The target was the sulfurtransferase TusE from Yersinia pestis.

Target sequence: MLEFEGRIIDTDAQGYLKNSTDWSEALAPVLAEQEGITLTEPHWEVVRFVRAFYQEFNTSPAIRMLVKAMAQKYGEEKGNSRYLYRLFPKGPAKQATKIAGLPKPVKCI

Starting antibody Fv, numbered sequentially along its heavy and light chains: VH: EVQLVQSGAEVKKPGESLKISCKGSGYTFTGFTIAWVRQMPGKGLEWMGMILPEFSIIRYSPSFQGQVTISADKSITTAYLQWSSLKASDTAMYYCARTDFLRVRALDYWGQGTLVTVSS VL: DIVMTQTPLSSPVTLGQPASISCRSSQSLVDFEGNTYLSWLQQRPGQPPRLLIYKVSNRFSGVPDRFSGSGAGTDFTLKISRVEAEDVGVYYCMQSLNGAPTFGGGTKVEIK

All structures and effects on binding were computational predictions, and none was measured.

## Step 1: heavy F101W

Heavy Phe101, in CDR-H3, lay against target Phe49, Ala52, Phe53, Glu56 and Phe57. With F101W, predicted affinity for the target increased, and the variant became the incumbent, the design on which further mutations were made. Tryptophan kept these partners except Ala52 and reached target Ala69, while heavy Leu102 gained target Lys73. The larger ring probably filled this aromatic patch more completely.

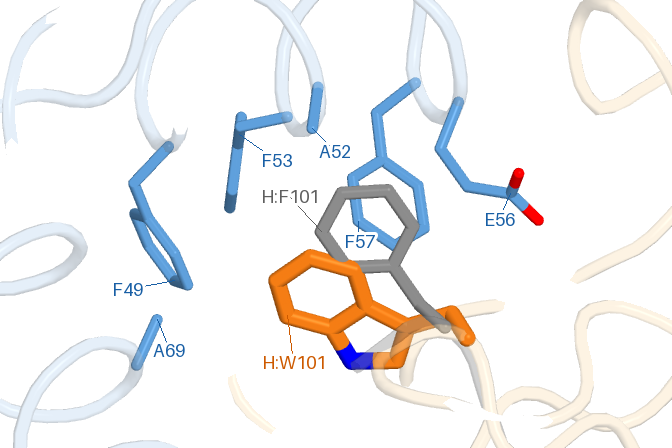
Heavy F101W is shown with the old side chain in gray, the new one in orange, and target Phe49, Ala52, Phe53, Glu56, Phe57 and Ala69 in blue. In every panel, a dashed line is a polar contact in that particular model; only those that persist from model to model count as bonds in the text.

## Step 2: light E33Q

Light Glu33, in CDR-L1, rested against target Arg48. The E33Q interface was predicted to bind about as well, and the incumbent stayed. Glutamine kept the same contact. The starting salt bridge to Arg48 had already disappeared in step 1, which may explain why the charge was dispensable.

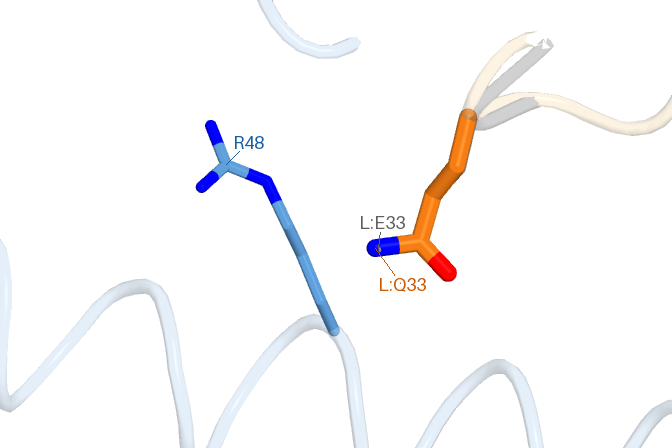
Light E33Q is shown beside target Arg48.

## Step 3: heavy R59V

Heavy Arg59, in CDR-H2, hydrogen-bonded to the backbone of target Glu56 and touched Phe57 and Asn58. Against the incumbent, R59V was predicted to be the weaker binder and was dropped. Valine retained only Phe57, and the salt bridge from heavy Glu54 to target Lys68 was also lost. A short, nonpolar side chain probably could not replace arginine's reach and hydrogen bond.

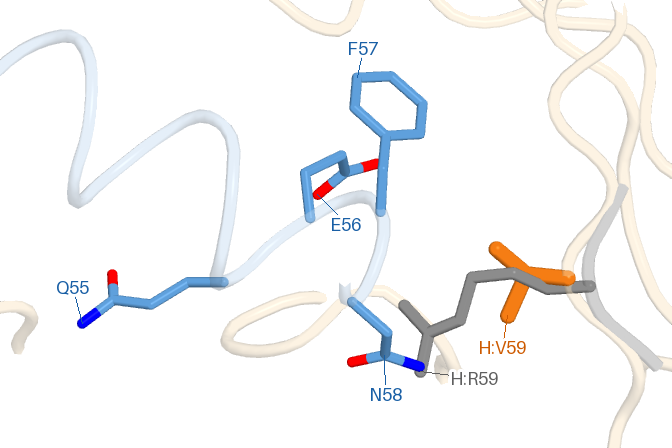
Heavy R59V is shown with target Gln55, Glu56, Phe57 and Asn58.

## Step 4: heavy F55V/W101K

Heavy Phe55, in CDR-H2, contacted target Arg64, Met65 and Lys68, while heavy Trp101 covered the patch around target Phe53. With F55V/W101K, the binder was predicted to hold the target far less firmly, and the pair was rejected. The complex could not be modelled reliably, so no new contacts were assigned. Removing two aromatic rings and placing a charge at a hydrophobic site were plausible causes, but their shares could not be separated.

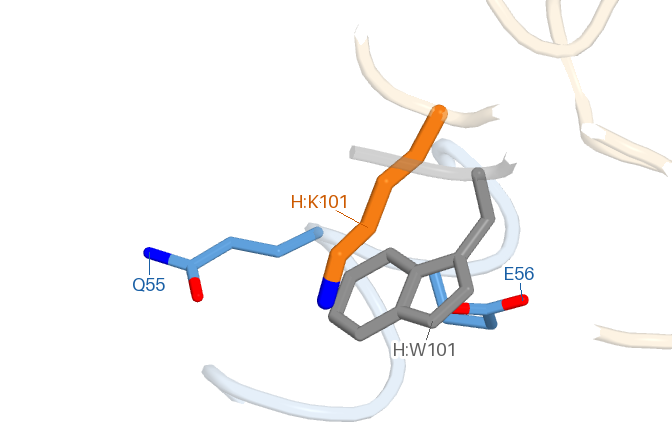
Heavy W101K is shown near target Gln55 and Glu56, with the old binder superimposed on the new pose.

## Step 5: heavy G31S/I57K

Heavy Gly31, in CDR-H1, grazed target Gln72, and heavy Ile57, in CDR-H2, sat on target Phe53 and Phe57. G31S/I57K registered a large fall in predicted affinity and was discarded. Serine remained marginal, and lysine kept both phenylalanines and added target Met65, but heavy Leu102 lost target Phe49 and Gln72. A charge against this nonpolar surface may have been costly, although neither mutation was tested alone.

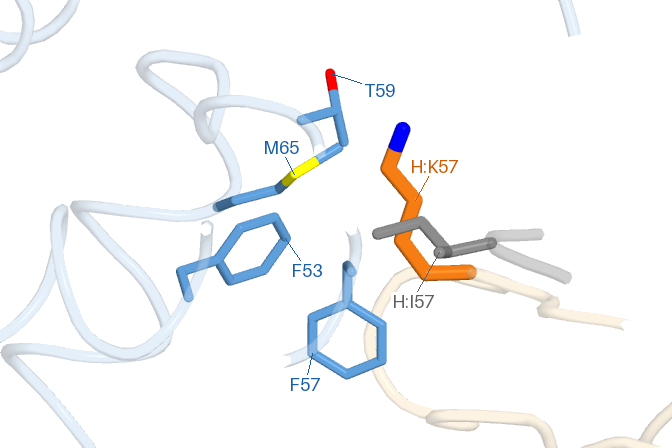
Heavy I57K is shown among target Phe53, Phe57, Thr59 and Met65.

## Step 6: light E33W

Light Glu33, whose only partner was target Arg48, was changed to tryptophan. Computed affinity decreased, and E33W was not kept. Tryptophan touched target Arg48 and Arg51 and hydrogen-bonded to Glu25, but light Phe32 lost both arginines. The bulky ring appeared to gain its contacts at its neighbour's expense.

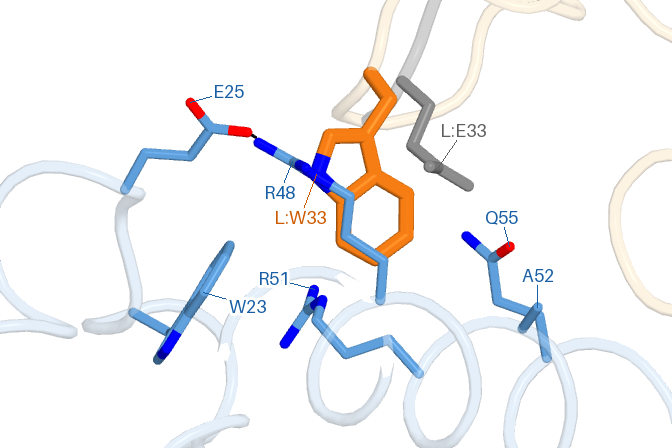
Light E33W is shown with target Trp23, Glu25, Arg48 and Arg51.

## Step 7: light E33L

E33L placed leucine where light Glu33 met target Arg48. The modelled interface bound essentially no differently, leaving the incumbent in place. Leucine also lay against Arg48. Together with step 2, this suggested that the site accepted medium-sized side chains whether charged, polar or nonpolar.

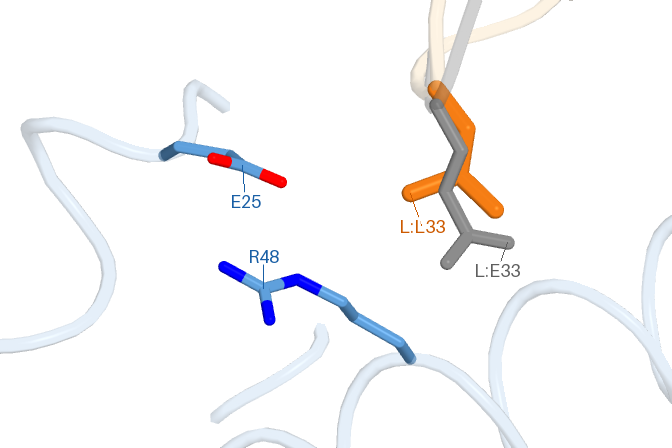
Light E33L is shown near target Glu25 and Arg48.

## Step 8: heavy T30Q/light F32W

Heavy Thr30 made glancing contact with target Gln72, and light Phe32 leaned on target Arg48 and Arg51. The T30Q/F32W variant was predicted to be about as good a binder as the incumbent and was not adopted. Glutamine found no stable partner. Tryptophan added target Trp23 and Glu25, while heavy Leu102 lost target Phe49, Gln72 and Lys73, so gains and losses may have cancelled.

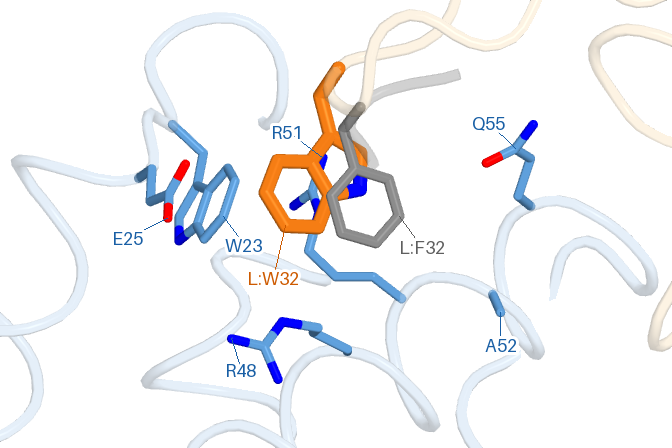
Light F32W is shown with target Trp23, Glu25, Arg48 and Arg51.

## Step 9: light L97Y

Light Leu97, in CDR-L3, formed a backbone hydrogen bond to target Gln55. With L97Y, the binder was expected to hold the target about as firmly, and the incumbent was retained. Tyrosine preserved the bond and added packing against Gln55. The useful interaction probably came from the main chain, which either residue could supply.

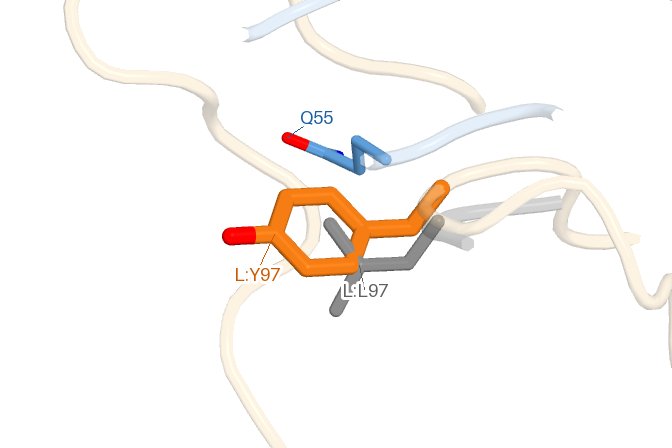
Light L97Y is shown beside target Gln55.

## Step 10: light F32I

F32I removed the light-chain ring that lay against target Arg48 and Arg51. Predicted affinity was essentially flat, and phenylalanine stayed. Isoleucine touched target Trp23 instead, and light Glu33 also lost Arg48. Packing on these arginines therefore seemed replaceable, which left its loss an incomplete explanation for step 6.

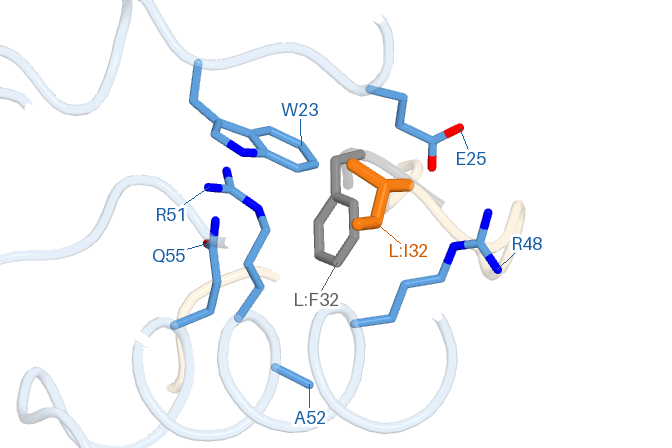
Light F32I is shown with target Trp23, Arg48, Arg51 and their neighbours.

## Step 11: heavy G31R/light P101A

Heavy Gly31 only brushed target Gln72, and light Pro101, in CDR-L3, had no persistent target contact. Predicted affinity increased slightly with G31R/P101A, and both mutations entered the incumbent. Arginine packed against Gln72, alanine made no lasting contact, and light Phe32 gained target Trp23. The longer heavy-chain residue offered the more direct explanation, but an effect of the proline replacement on loop shape could not be excluded.

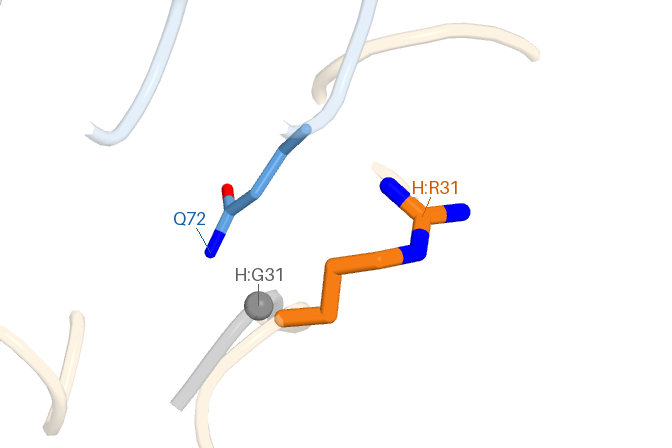
Heavy G31R is shown beside target Gln72.

## Step 12: heavy W101R

Heavy Trp101 contacted target Phe49, Phe53, Glu56, Phe57 and Ala69. The W101R interface was computed to bind worse, and tryptophan was retained. Arginine formed a salt bridge with Glu56 and kept Phe57 but gave up Phe49, Phe53 and Ala69. Heavy Thr33 and Arg59 also lost target Phe57. The new ion pair apparently did not repay the lost hydrophobic packing.

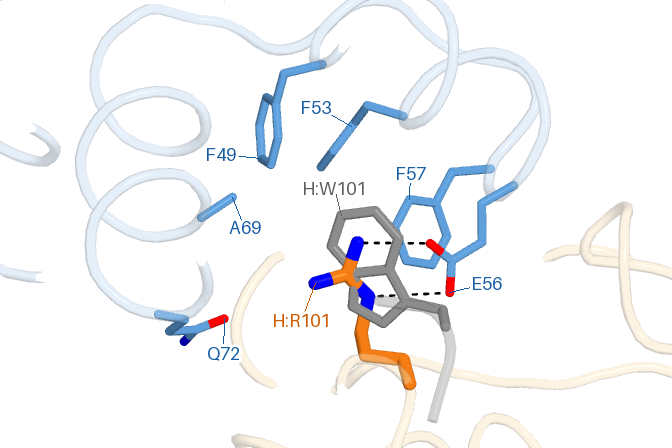
Heavy W101R is shown with target Phe49, Phe53, Glu56, Phe57, Ala69 and Gln72.

## Step 13: heavy L102I/light E33L

Heavy Leu102, in CDR-H3, touched target Phe49, Gln72 and Lys73, and light Glu33 touched target Arg48. L102I/E33L was predicted to roughly match the incumbent and was not carried forward. Isoleucine kept Gln72 and Lys73 but lost Phe49, while the new light-chain leucine kept Arg48. Because E33L alone had been neutral, the altered branching at heavy position 102 was probably tolerated too.

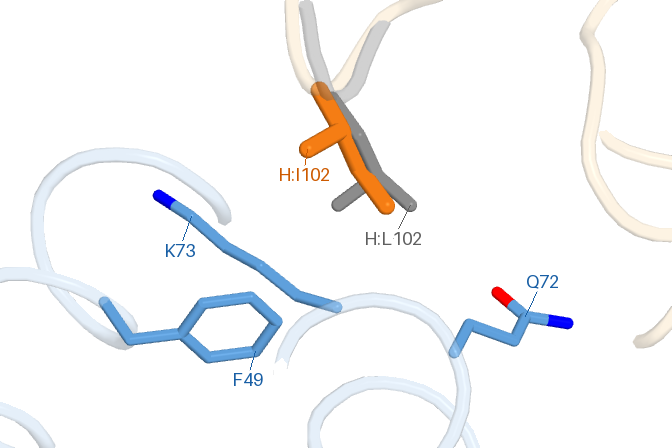
Heavy L102I is shown with target Phe49, Gln72 and Lys73.

## Step 14: heavy R103Y

Heavy Arg103, in CDR-H3, made only marginal contact with target Gln72. With R103Y, the binder was predicted to hold the target more firmly, and the variant became the incumbent. Tyrosine lay against target Lys73 and hydrogen-bonded to its backbone, although heavy Arg105 lost its salt bridge to target Glu56. A neutral ring probably suited the lysine better, offering a surface for its aliphatic stem without like-charge repulsion.

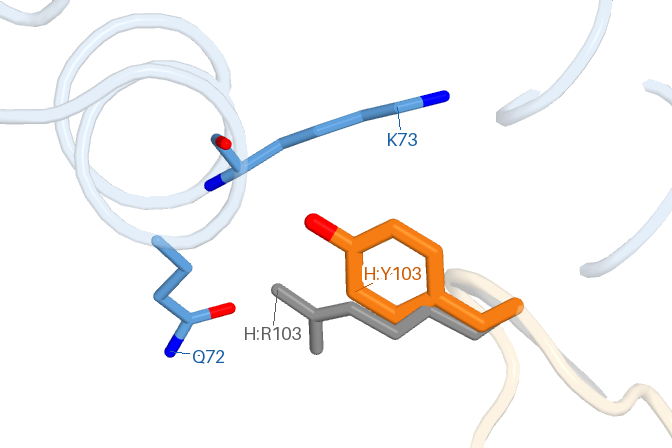
Heavy R103Y is shown beside target Gln72 and Lys73.

## Step 15: heavy R31D

Heavy Arg31 rested on target Gln72, and R31D reversed its charge. Predicted affinity went down, so arginine stayed. Aspartate kept the contact and added a backbone hydrogen bond to Gln72, while heavy Arg59 lost target Asn58 and heavy Arg105 regained its salt bridge. These mixed changes did not explain the decline.

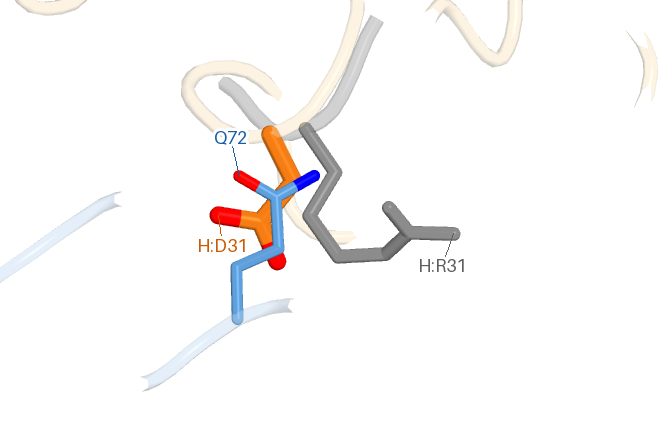
Heavy R31D is shown next to target Gln72.

## Step 16: heavy E54Y

Heavy Glu54, in CDR-H2, formed a salt bridge with target Lys68. The computed affinity of E54Y decreased, and the mutation was rejected. Tyrosine packed against the lysine but could not pair with its charge, and light Phe32 lost target Arg48. Lys68 appeared to favor an acidic partner over the kind of ring that had suited target Lys73.

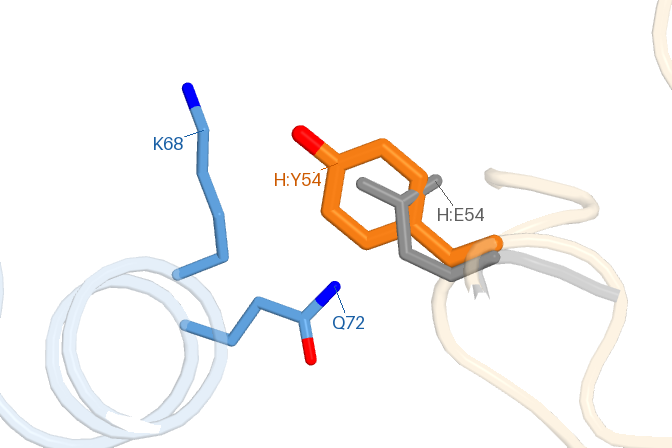
Heavy E54Y is shown with target Lys68 and Gln72.

## Step 17: heavy W101F

W101F restored the starting residue where heavy Trp101 spanned target Phe49, Phe53, Glu56, Phe57 and Ala69. The resulting interface was predicted to bind worse, and the incumbent stood. Phenylalanine reached only Glu56 and Phe57, and heavy Arg31 lost target Gln72. The reversal agreed with step 1 and supported the inference that this patch rewarded the larger ring.

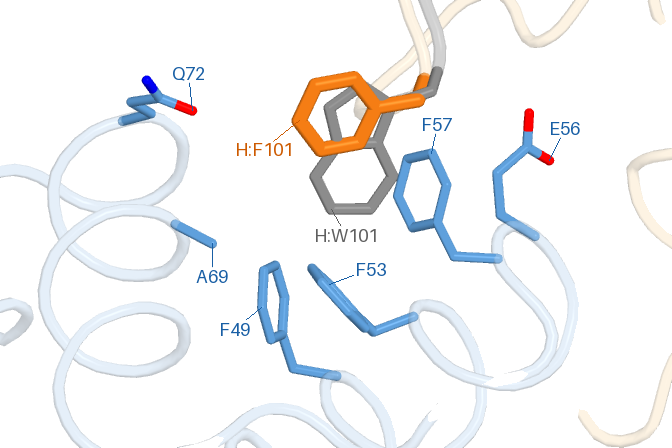
Heavy W101F is shown among target Phe49, Phe53, Glu56, Phe57, Ala69 and Gln72.

## Step 18: heavy R59A/light F32E

Heavy Arg59 engaged target Phe57, Asn58 and the Glu56 backbone, while light Phe32 contacted target Trp23, Arg48 and Arg51. Relative to the incumbent, R59A/F32E was predicted to be a much weaker binder and was discarded. Alanine had no stable partner, glutamate traded the ring's packing for a salt bridge to Arg51, and heavy Glu54 lost its bridge to target Lys68. Step 3 pointed to the missing arginine as one likely cause, but the contribution of F32E was unresolved.

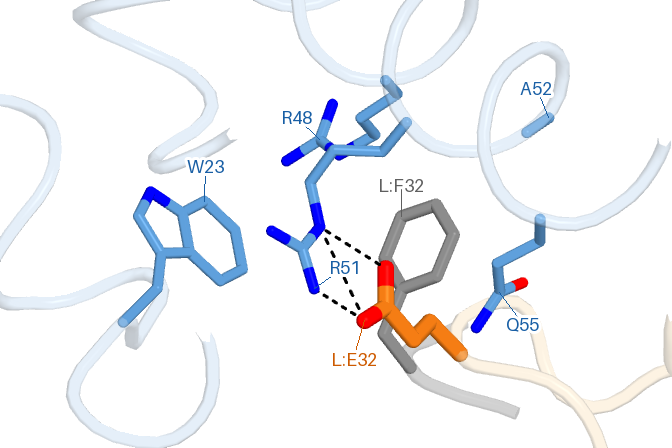
Light F32E is shown with target Trp23, Arg48, Arg51, Ala52 and Gln55.

## Step 19: heavy R31S/E54D

Heavy Arg31 lay against target Gln72, and heavy Glu54 paired with target Lys68. With R31S/E54D, the modelled binder held the target less firmly, and neither mutation was kept. Serine retained Gln72 and added a backbone hydrogen bond, and aspartate preserved the salt bridge. Farther away, light Phe32 and Glu33 lost target Arg48. The local contacts did not account for the decline, which could not be assigned to either shortened side chain.

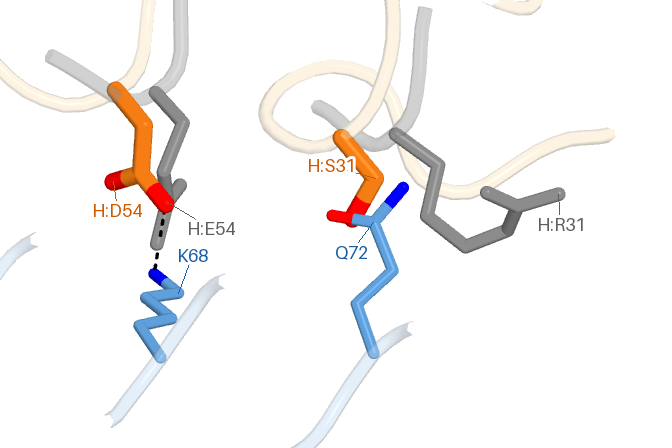
Heavy R31S/E54D is shown with target Lys68 and Gln72.

## The resulting design and the target's preferences

The best design was the incumbent from step 14, carrying heavy G31R/F101W/R103Y and light P101A. It was predicted to bind far better than the starting Fv, and its interface was modelled with confidence.

Final sequence: VH: EVQLVQSGAEVKKPGESLKISCKGSGYTFTRFTIAWVRQMPGKGLEWMGMILPEFSIIRYSPSFQGQVTISADKSITTAYLQWSSLKASDTAMYYCARTDWLYVRALDYWGQGTLVTVSS VL: DIVMTQTPLSSPVTLGQPASISCRSSQSLVDFEGNTYLSWLQQRPGQPPRLLIYKVSNRFSGVPDRFSGSGAGTDFTLKISRVEAEDVGVYYCMQSLNGAATFGGGTKVEIK

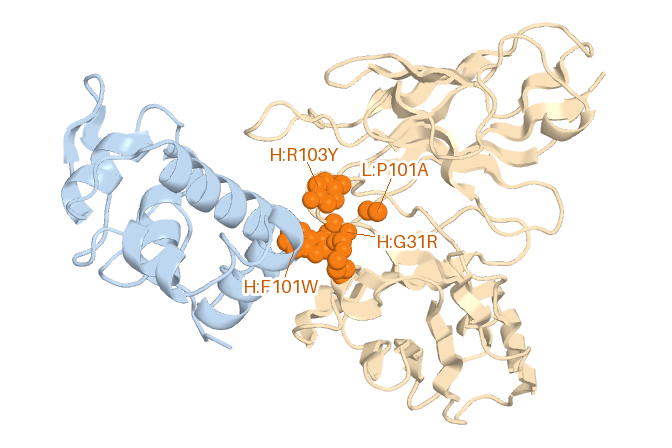
The whole final complex is shown with the target in pale blue, the binder in pale orange, and side chains that differ from the start as orange spheres.

The predictions favored a hydrophobic core over the helical target surface formed by Phe49, Phe53 and Phe57. Tryptophan at heavy position 101 served better there than phenylalanine or arginine. Heavy Thr33, Met50, Leu52 and Ile57 surrounded target Phe57, while heavy Phe55 and Leu102 extended the packing toward target Met65 and Lys73.

Around this core, the predictions favored heavy Arg59 to reach the target Glu56 backbone, heavy Glu54 to pair with target Lys68, and heavy Tyr103 to pack and hydrogen-bond at target Lys73. Arginine was preferred to aspartate at heavy position 31, although its small gain over glycine was seen only together with light P101A. The light chain was more permissive, accepting aromatic or aliphatic residues at positions 32 and 97 and glutamate, glutamine or leucine at 33.

The predictions argued against positive charge at heavy position 101, shortening heavy Arg59, replacing the acid at heavy position 54 with a ring, and placing tryptophan at light position 33. Heavy F55V, heavy I57K and light F32E were also suspect, though each was seen only in a double mutant. An added hydrogen bond or salt bridge did not by itself improve predicted binding, particularly where it displaced aromatic packing.